# Designing a minibinder against a Knr4/Smi1-like protein

The target is a Knr4/Smi1-like domain-containing protein from Gammaproteobacteria.

Target sequence: MEEFEIKIPSDIQIADAQKKLGFRFPKEYVAFIKSGYDLGDAPLEALEIVDPPSYADIYEALESARKFYDLPAELLPICEDSSDYYCINDKGEVVFWSHNGITDEKWENVAIWRNHIVLEAGE

Starting binder sequence: SRELRRQIEERLQELLGLIEEMIAAAERRGDAEALAALREQAAHLREHGSIQSRRLRLTARRVFPDPKEWKRHMREVRFSAMELPFLQVLARQ

In silico complex, binder last:
Amino acid sequence: MEEFEIKIPSDIQIADAQKKLGFRFPKEYVAFIKSGYDLGDAPLEALEIVDPPSYADIYEALESARKFYDLPAELLPICEDSSDYYCINDKGEVVFWSHNGITDEKWENVAIWRNHIVLEAGE
Amino acid sequence: SRELRRQIEERLQELLGLIEEMIAAAERRGDAEALAALREQAAHLREHGSIQSRRLRLTARRVFPDPKEWKRHMREVRFSAMELPFLQVLARQ
Repeated sequence: MEEFEIKIPSDIQIADAQKKLGFRFPKEYVAFIKSGYDLGDAPLEALEIVDPPSYADIYEALESARKFYDLPAELLPICEDSSDYYCINDKGEVVFWSHNGITDEKWENVAIWRNHIVLEAGE
Repeated sequence: SRELRRQIEERLQELLGLIEEMIAAAERRGDAEALAALREQAAHLREHGSIQSRRLRLTARRVFPDPKEWKRHMREVRFSAMELPFLQVLARQ
């Protein structure tokens, strides 16, 4: 996989993304975006808003997931894990959605989820 | 069509090979619980054509104690799995 430069969205670009995606971003997700989608060296792919490669494009991931995989309408995918997704719901919680069904795993917010992922990768 | 089926089969064989490497690692460690879980994953992949990615990642972390090794292994799984469900949907059309 080639290394790509991460483009951190401006506040205007974040506001535009919320309109286009039809989701209001929780503050913890905005902070995650502004950190440069920082997941340390975890073997996961954050979905990006500004000019990412196709496999990391949040708009393409949402379109594909809704059109082809029956992703529930209230979930916004934010990170890809081998064609499964970590998603935010309408409460700002993170859930894991799999093609084999949504799991019971839940994180209170994006900040807690991100820290959990980084700790898992450090082990 | 025929090219889509070939691509799907190639990705399935790559994923099976990666799971078999994890099985070998579980055997070397004597981890019977991981071994049973991985054999179940291989059977699931053969039957349904899909992986349970989070379970595999947590198992890889367990059977490959070197962090660089399990992360590299899971990056390979991710690359093999990346478009598999999309290809399978296209092949049904």

Every structure and effect described here comes from computational prediction, not measurement.

## Helices 3 and 4 against the target's acidic face

Round 1 changes the binder's Arg54 to Lys, Arg61 to Val and Met74 to Phe. In helix 3, Arg54 contacts the target's Tyr86, Phe96, Glu105 and Glu120, and Arg61 pairs with target Glu123. Met74, in helix 4, rests on target Pro43. The variant ranks far lower than the start, with no reliable binding pose. Lysine may be unable to reproduce arginine's spread of hydrogen bonds, though any of the substitutions could be responsible.

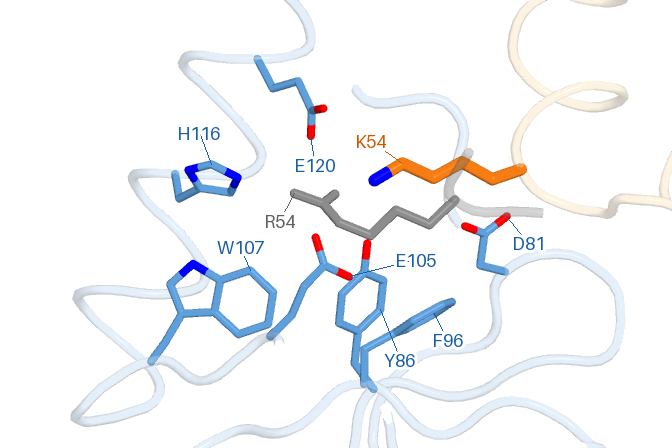
Arg54 to Lys near target Tyr86, Glu105 and Glu120, with the old side chain gray, the new one orange and target residues blue. Throughout, dashed lines are the polar contacts of just the one model drawn; a bond that most other predictions lack is treated as absent in the text.

Round 2 changes Phe79 to Pro and Met82 to Gln in helix 4. Phe79 touches target Met1, while Met82 lies against target Tyr55 and bonds through its backbone to target Ser83. The pair is predicted to impair binding severely, leaving the complex uncertain. Proline, which interrupts helical hydrogen bonding, is a plausible cause.

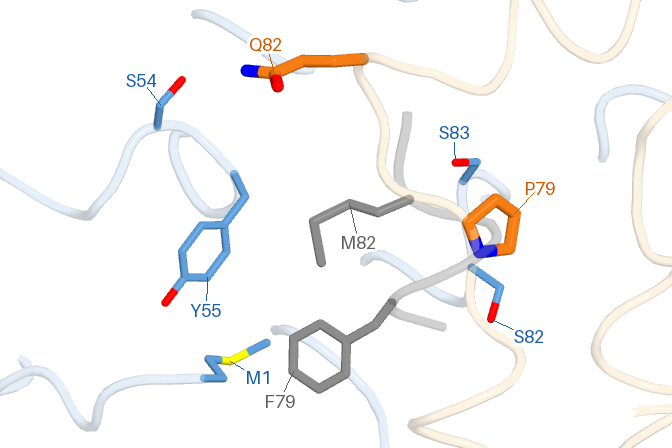
Phe79 to Pro and Met82 to Gln, overlaid on the earlier pose near target Met1, Tyr55 and Ser83.

Round 3 tries Trp70 to Arg and Pro85 to Phe, also in helix 4. Trp70 covers the target's Pro43 and Ala121, and Pro85 meets its Tyr69, Ser83 and His99. The combination is predicted to be harmless but brings no gain and is not kept. Arg70 only grazes the target, Phe85 misses target His99, and binder Met82 gains contact with target Glu80. The mostly thinner contacts do not explain the steady ranking.

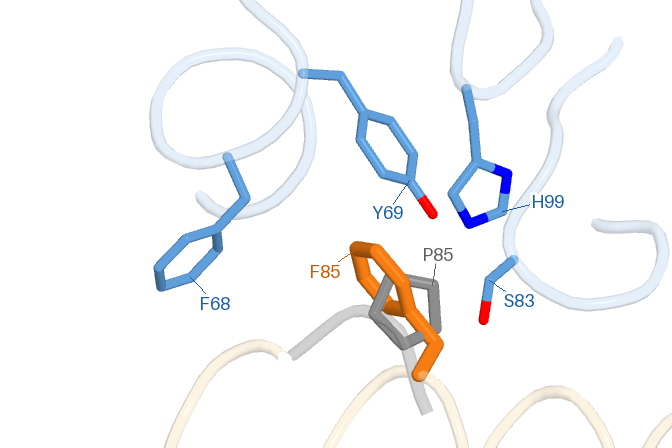
Pro85 to Phe beside target Tyr69, Ser83 and His99.

Round 4 changes only Arg61 to Lys, at the salt bridge with target Glu123. It ranks about the same, so the start remains the running best. Lysine keeps the bridge and bonds to the backbone of target Glu120, suggesting that either positive side chain serves.

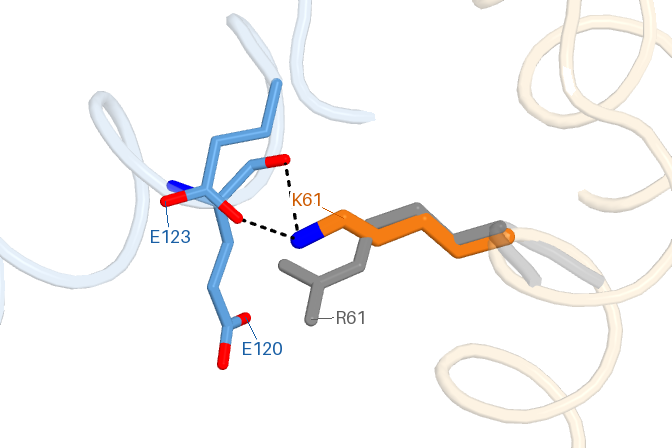
Arg61 to Lys beside target Glu120 and Glu123.

Round 5 combines Arg61 to Ile, Lys71 to Arg and Phe79 to Gln. Arg61 and Phe79 touch target Glu123 and Met1 respectively, while Lys71 in helix 4 contacts target Asp41, Pro43 and Ala121. This design ranks higher, and all three substitutions carry forward. Ile61 still touches target Glu123 and Arg71 target Asp41, both without salt bridges, and Gln79 has no lasting partner. These contacts offer no clear reason for the gain, and no one substitution can be credited.

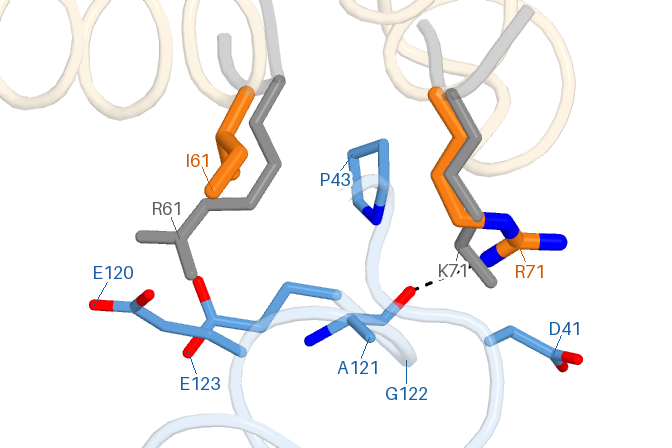
Lys71 to Arg and Arg61 to Ile near target Asp41, Pro43, Ala121 and Glu123.

## Around the target's Asp81 to Tyr86 stretch

Round 6 makes the binder substitutions Arg57 to Thr, Arg71 to Tyr and Glu83 to Ser. From helix 3, Arg57 forms salt bridges with target Asp81 and Glu120 and a hydrogen bond with target Tyr86. Arg71 meets the target's Asp41, Pro43 and Ala121, and Glu83 brushes its Ser83. The set is expected to reduce affinity sharply, and no dependable pose emerges. Removing positive charge from between two acids is a likely contributor.

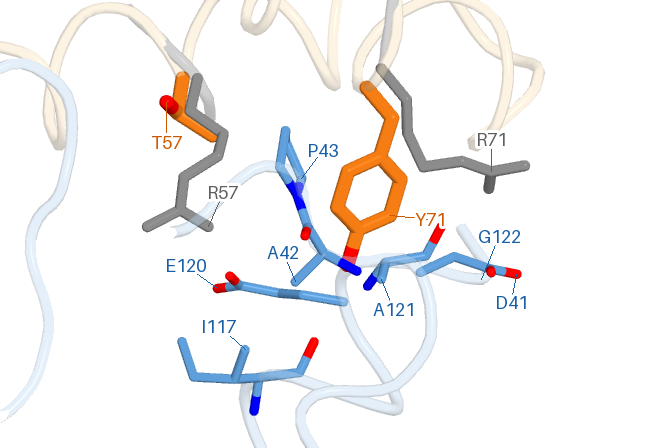
Arg71 to Tyr and Arg57 to Thr, overlaid on the earlier pose near target Asp41, Pro43 and Glu120.

Round 7 changes Arg54 to Val, Arg75 to Lys and Met82 to Gln. Arg54 now touches target Trp107 as well as its earlier partners, Arg75 in helix 4 meets target Asp41 and Pro43, and Met82 meets target Tyr55 and Ser83. The result ranks far worse than the running best and cannot be placed with confidence. Short, uncharged valine probably cannot engage the glutamates that Arg54 reaches.

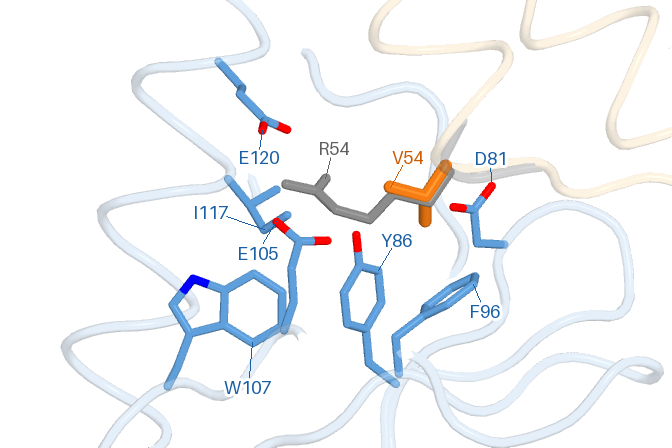
Arg54 to Val, overlaid on the earlier pose among target Phe96, Glu105, Trp107 and Glu120.

Round 8 introduces Ser53 to Lys, Arg54 to Tyr and Pro85 to Met. Ser53, in helix 3, hydrogen-bonds to target Asp81 and Asp84, next to Arg54's aromatic and acidic site. Pro85 touches target Tyr69, Ser83 and His99. Together they are predicted to be very harmful, with no trustworthy pose. Lysine may crowd the serine's position, and tyrosine offers a ring but no positive charge.

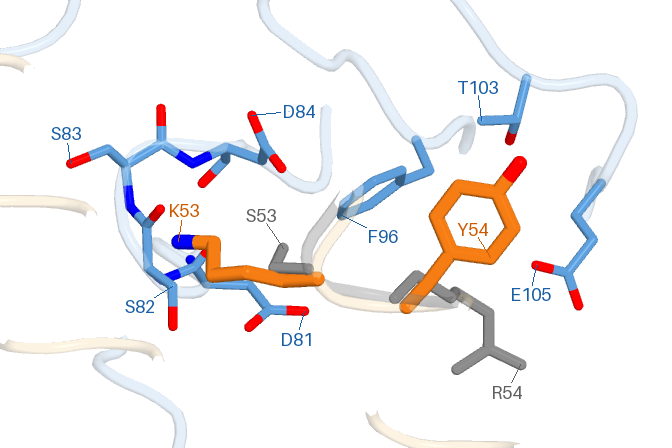
Arg54 to Tyr and Ser53 to Lys, overlaid on the earlier pose near target Asp81, Asp84, Phe96 and Glu105.

Round 9 changes Ala81 to Lys in binder helix 4, where alanine sits against target Ser82 and makes a backbone hydrogen bond to target Ser83. This substitution alone ranks far lower and leaves the pose unresolved. The likely problem is space: despite the nearby acids, such a close backbone approach seems to leave no room for lysine.

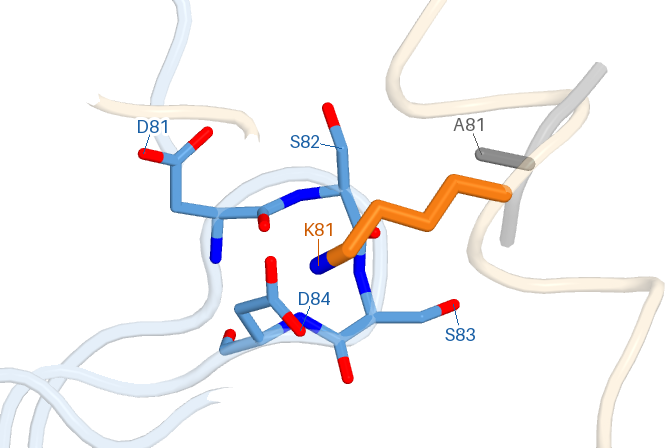
Ala81 to Lys, overlaid on the earlier pose beside target Asp81, Ser82, Ser83 and Asp84.

Round 10 tries Gln52 to Arg, Arg57 to Asp and Met82 to Ser. The loop residue Gln52 skims target Asp84 and Asn100, Arg57 holds target Asp81, Tyr86 and Glu120, and Met82 touches target Tyr55 and Ser83. Binding is predicted to be greatly impaired, and the model settles on no firm arrangement. Asp57 would plausibly repel the acids that arginine attracts.

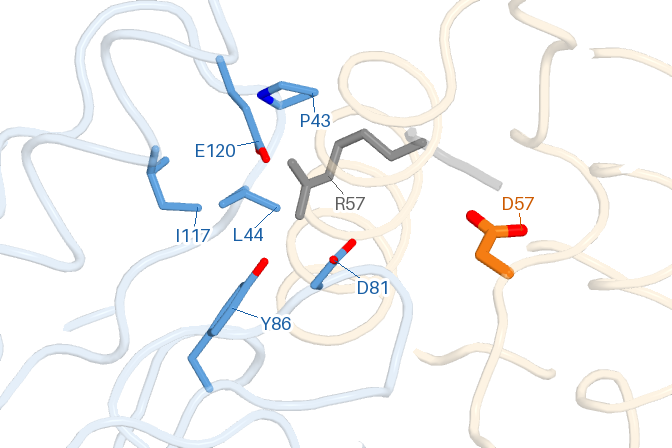
Arg57 to Asp, overlaid on the earlier pose near target Asp81, Tyr86 and Glu120.

Round 11 pairs Ser53 to Tyr with Arg78 to Met. Ser53 bonds to target Asp81 and Asp84, while Arg78 in helix 4 forms salt bridges with target Glu45 and Glu80. The variant ranks much worse, without a credible pose. Bulk at position 53, lost charge at 78, or both could account for this.

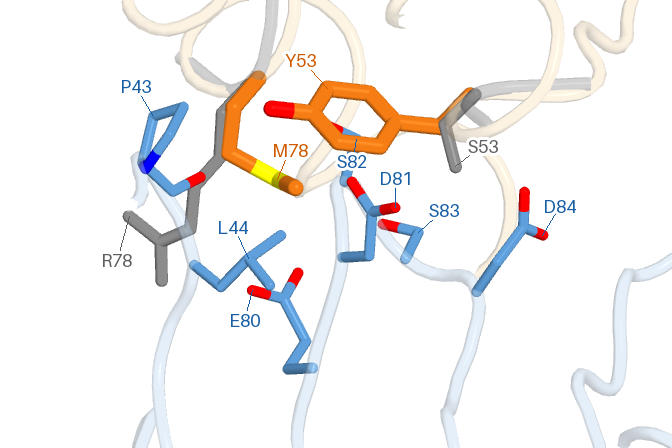
Arg78 to Met and Ser53 to Tyr, overlaid on the earlier pose near target Glu80, Asp81 and Asp84.

## The target's aromatic patches and their neighbors

Round 12 changes the binder's Gln52 to Asn and Val89 to Tyr. Gln52 lightly touches target Asp84 and Asn100, and Val89, late in helix 4, leans on target Phe68 and Tyr69. The pair is predicted to improve binding and joins the running best. Asn52 and binder Ser50 now nestle against target Asn100, and Tyr89 lies on target Phe68, although some other helix 4 contacts drop away. A snugger loop or ring-to-ring contact may be behind the gain, but the two are not tested separately.

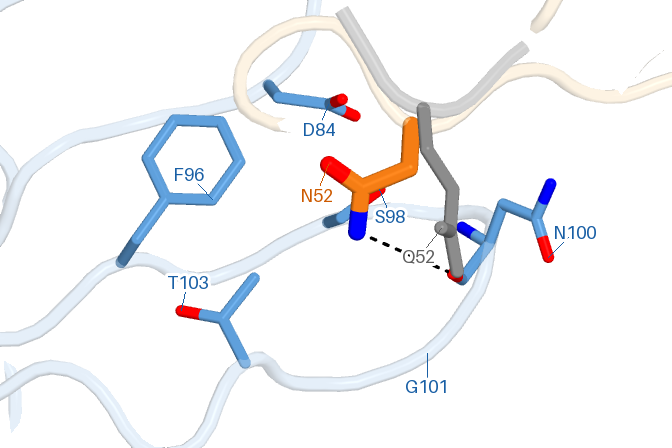
Gln52 to Asn near target Asp84, Asn100 and Thr103.

Round 13 changes Met74 to Tyr and Tyr89 to His. Met74 now only skirts target Pro43 and Ser82, while Tyr89 contacts target Phe68. The design ranks far lower, and its placement is uncertain. A rigid ring may fit poorly at 74, consistent with phenylalanine in round 1, or the more polar histidine may suit target Phe68 less well.

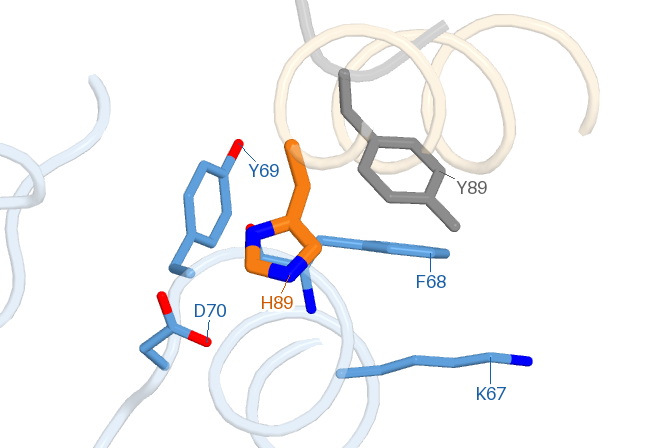
Tyr89 to His beside target Phe68 and Tyr69.

Round 14 combines Arg54 to Lys, Arg57 to His and Met82 to Leu. Arg54 bridges target Glu105 and Glu120 amid aromatic rings, Arg57 pairs with target Asp81, and Met82's backbone bonds to target Ser83. A large reduction in affinity is expected, with no reliable complex to inspect. Lys54 again appears in a losing set, hinting that the site needs arginine's flat guanidinium group as well as its charge.

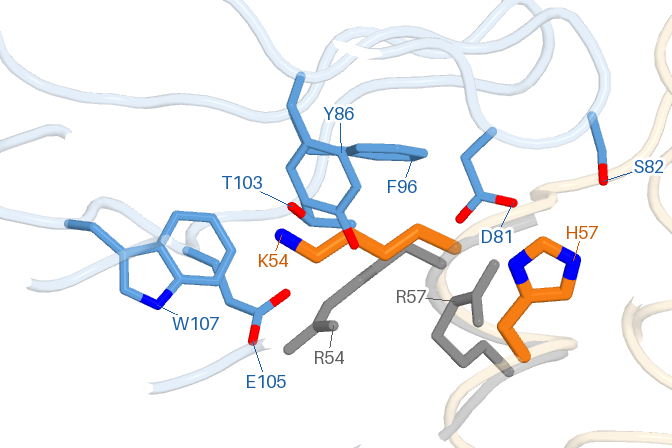
Arg54 to Lys and Arg57 to His, overlaid on the earlier pose near target Asp81, Tyr86, Phe96 and Glu105.

## The target's C-terminus and Asn100 loop

Round 15 tests Trp70 to Arg alone. The binder's tryptophan covers target Pro43 and Ala121 and bonds to the backbone of target Glu123. The substitution is predicted to be very harmful, and the pose becomes doubtful. Since it is tolerated in round 3, the ring's importance apparently depends on the rest of the binder, in a way the contacts do not settle.

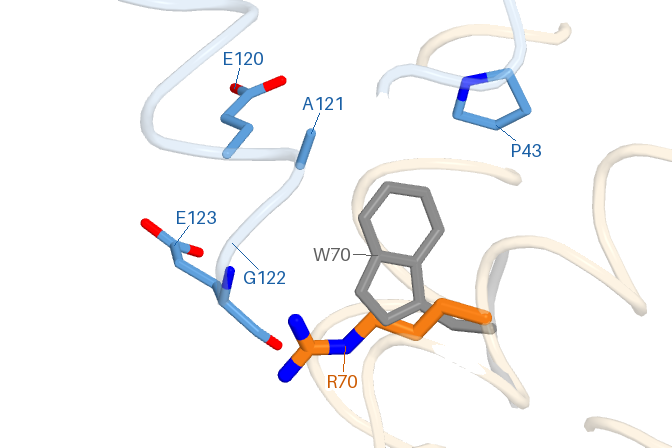
Trp70 to Arg, overlaid on the earlier pose near target Pro43, Ala121 and Glu123.

Round 16 changes Arg71 to Lys, restoring the starting residue where arginine touches target Asp41, Pro43 and the Ala121 backbone. The reversion is expected to enhance affinity and is kept. Lysine retains the backbone bond and fits against target Pro43 and Ala121, while binder Arg55 and Arg57 gain bonds to the backbones of target Ile102 and Pro43 respectively. The slimmer side chain may let the binder seat better, which suggests that round 5 owes its gain to its other substitutions.

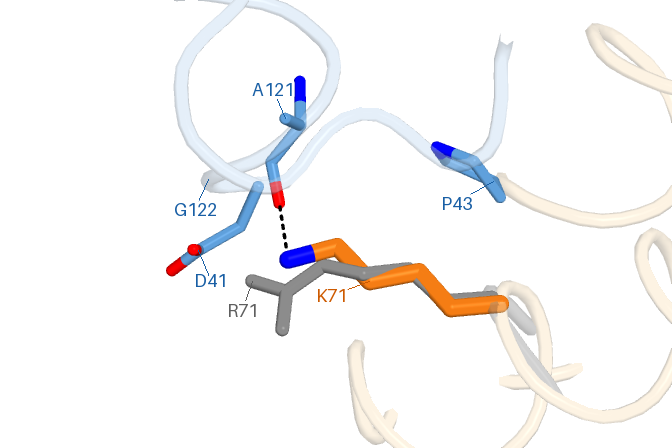
Arg71 to Lys beside target Asp41, Pro43 and Ala121.

Round 17 changes Ile61 to Glu and, in helix 4, Pro67 to Asp. Both old residues touch target Glu123. The variant ranks far worse and yields no convincing pose. New negative charges beside the target's acidic terminus probably cause repulsion.

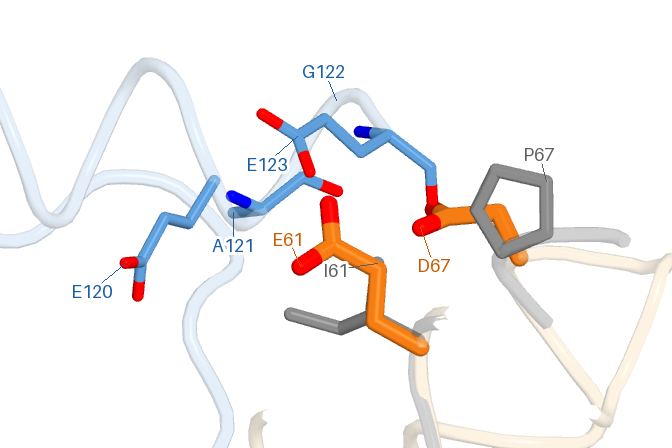
Ile61 to Glu and Pro67 to Asp, overlaid on the earlier pose near target Glu120 and Glu123.

Round 18 introduces Ser50 to His, Arg54 to Trp and Arg78 to Asn. Ser50, in the binder loop, contacts target His99 and Asn100, Arg54 bridges target Glu105 and Glu120, and Arg78 pairs with target Glu80. The set is predicted to impair binding heavily, with the geometry left unclear. Losing the salt bridges of both arginines is a reasonable explanation.

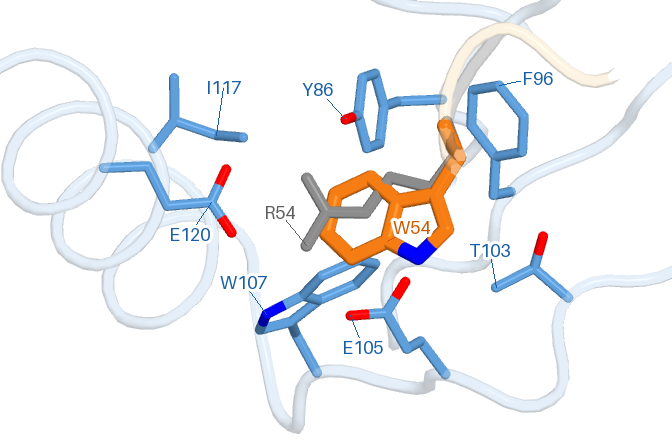
Arg54 to Trp, overlaid on the earlier pose among target Tyr86, Phe96, Glu105 and Glu120.

Round 19 changes His44 to Thr in helix 2, where histidine touches and hydrogen-bonds to target Asn100. It ranks lower and is dropped. Threonine hardly reaches that asparagine, and binder Ser50 gains a bond to it while losing contact with target His99. Histidine's longer reach appears useful.

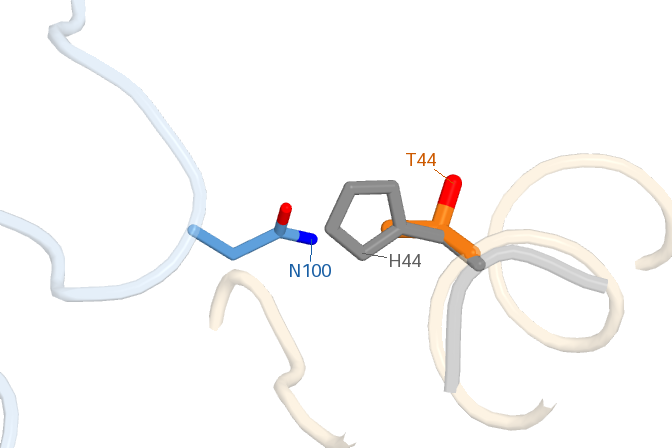
His44 to Thr beside target Asn100.

## The whole interface

The best design comes from round 16 and ranks far higher than the start. It carries Gln52 to Asn, Arg61 to Ile, Phe79 to Gln and Val89 to Tyr.

Final binder sequence: SRELRRQIEERLQELLGLIEEMIAAAERRGDAEALAALREQAAHLREHGSINSRRLRLTAIRVFPDPKEWKRHMREVRQSAMELPFLQYLARQ

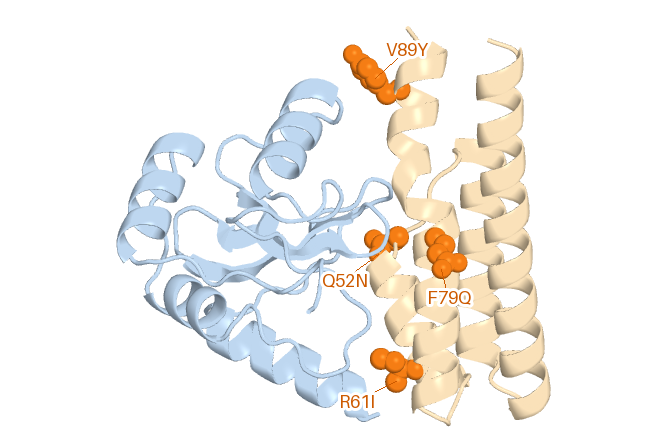
The final complex, with the target pale blue, the binder pale orange and side chains that differ from the start as orange spheres.

The predictions favor arginines at binder positions 54, 57 and 78, facing the target's Glu105, Glu120, Asp81 and Glu80. Every variant replacing one ranks far lower, although none changes it alone. Where the binder approaches target residues 81 to 84, they favor small side chains: Ala81 and, less directly tested, Ser53.

Around this center, the predictions favor His44 and a compact polar loop with Ser50 and Asn52 against target Asn100, Trp70 and Lys71 over target Pro43 and Ala121, and Tyr89 on target Phe68. Support for Asn52 and Tyr89 is joint, and position 61 accepts either a positive residue or isoleucine. The changes to avoid, on this computed evidence, are acids facing the target's acids, bulk at the close approaches, proline at 79, and possibly aromatic rings at 74.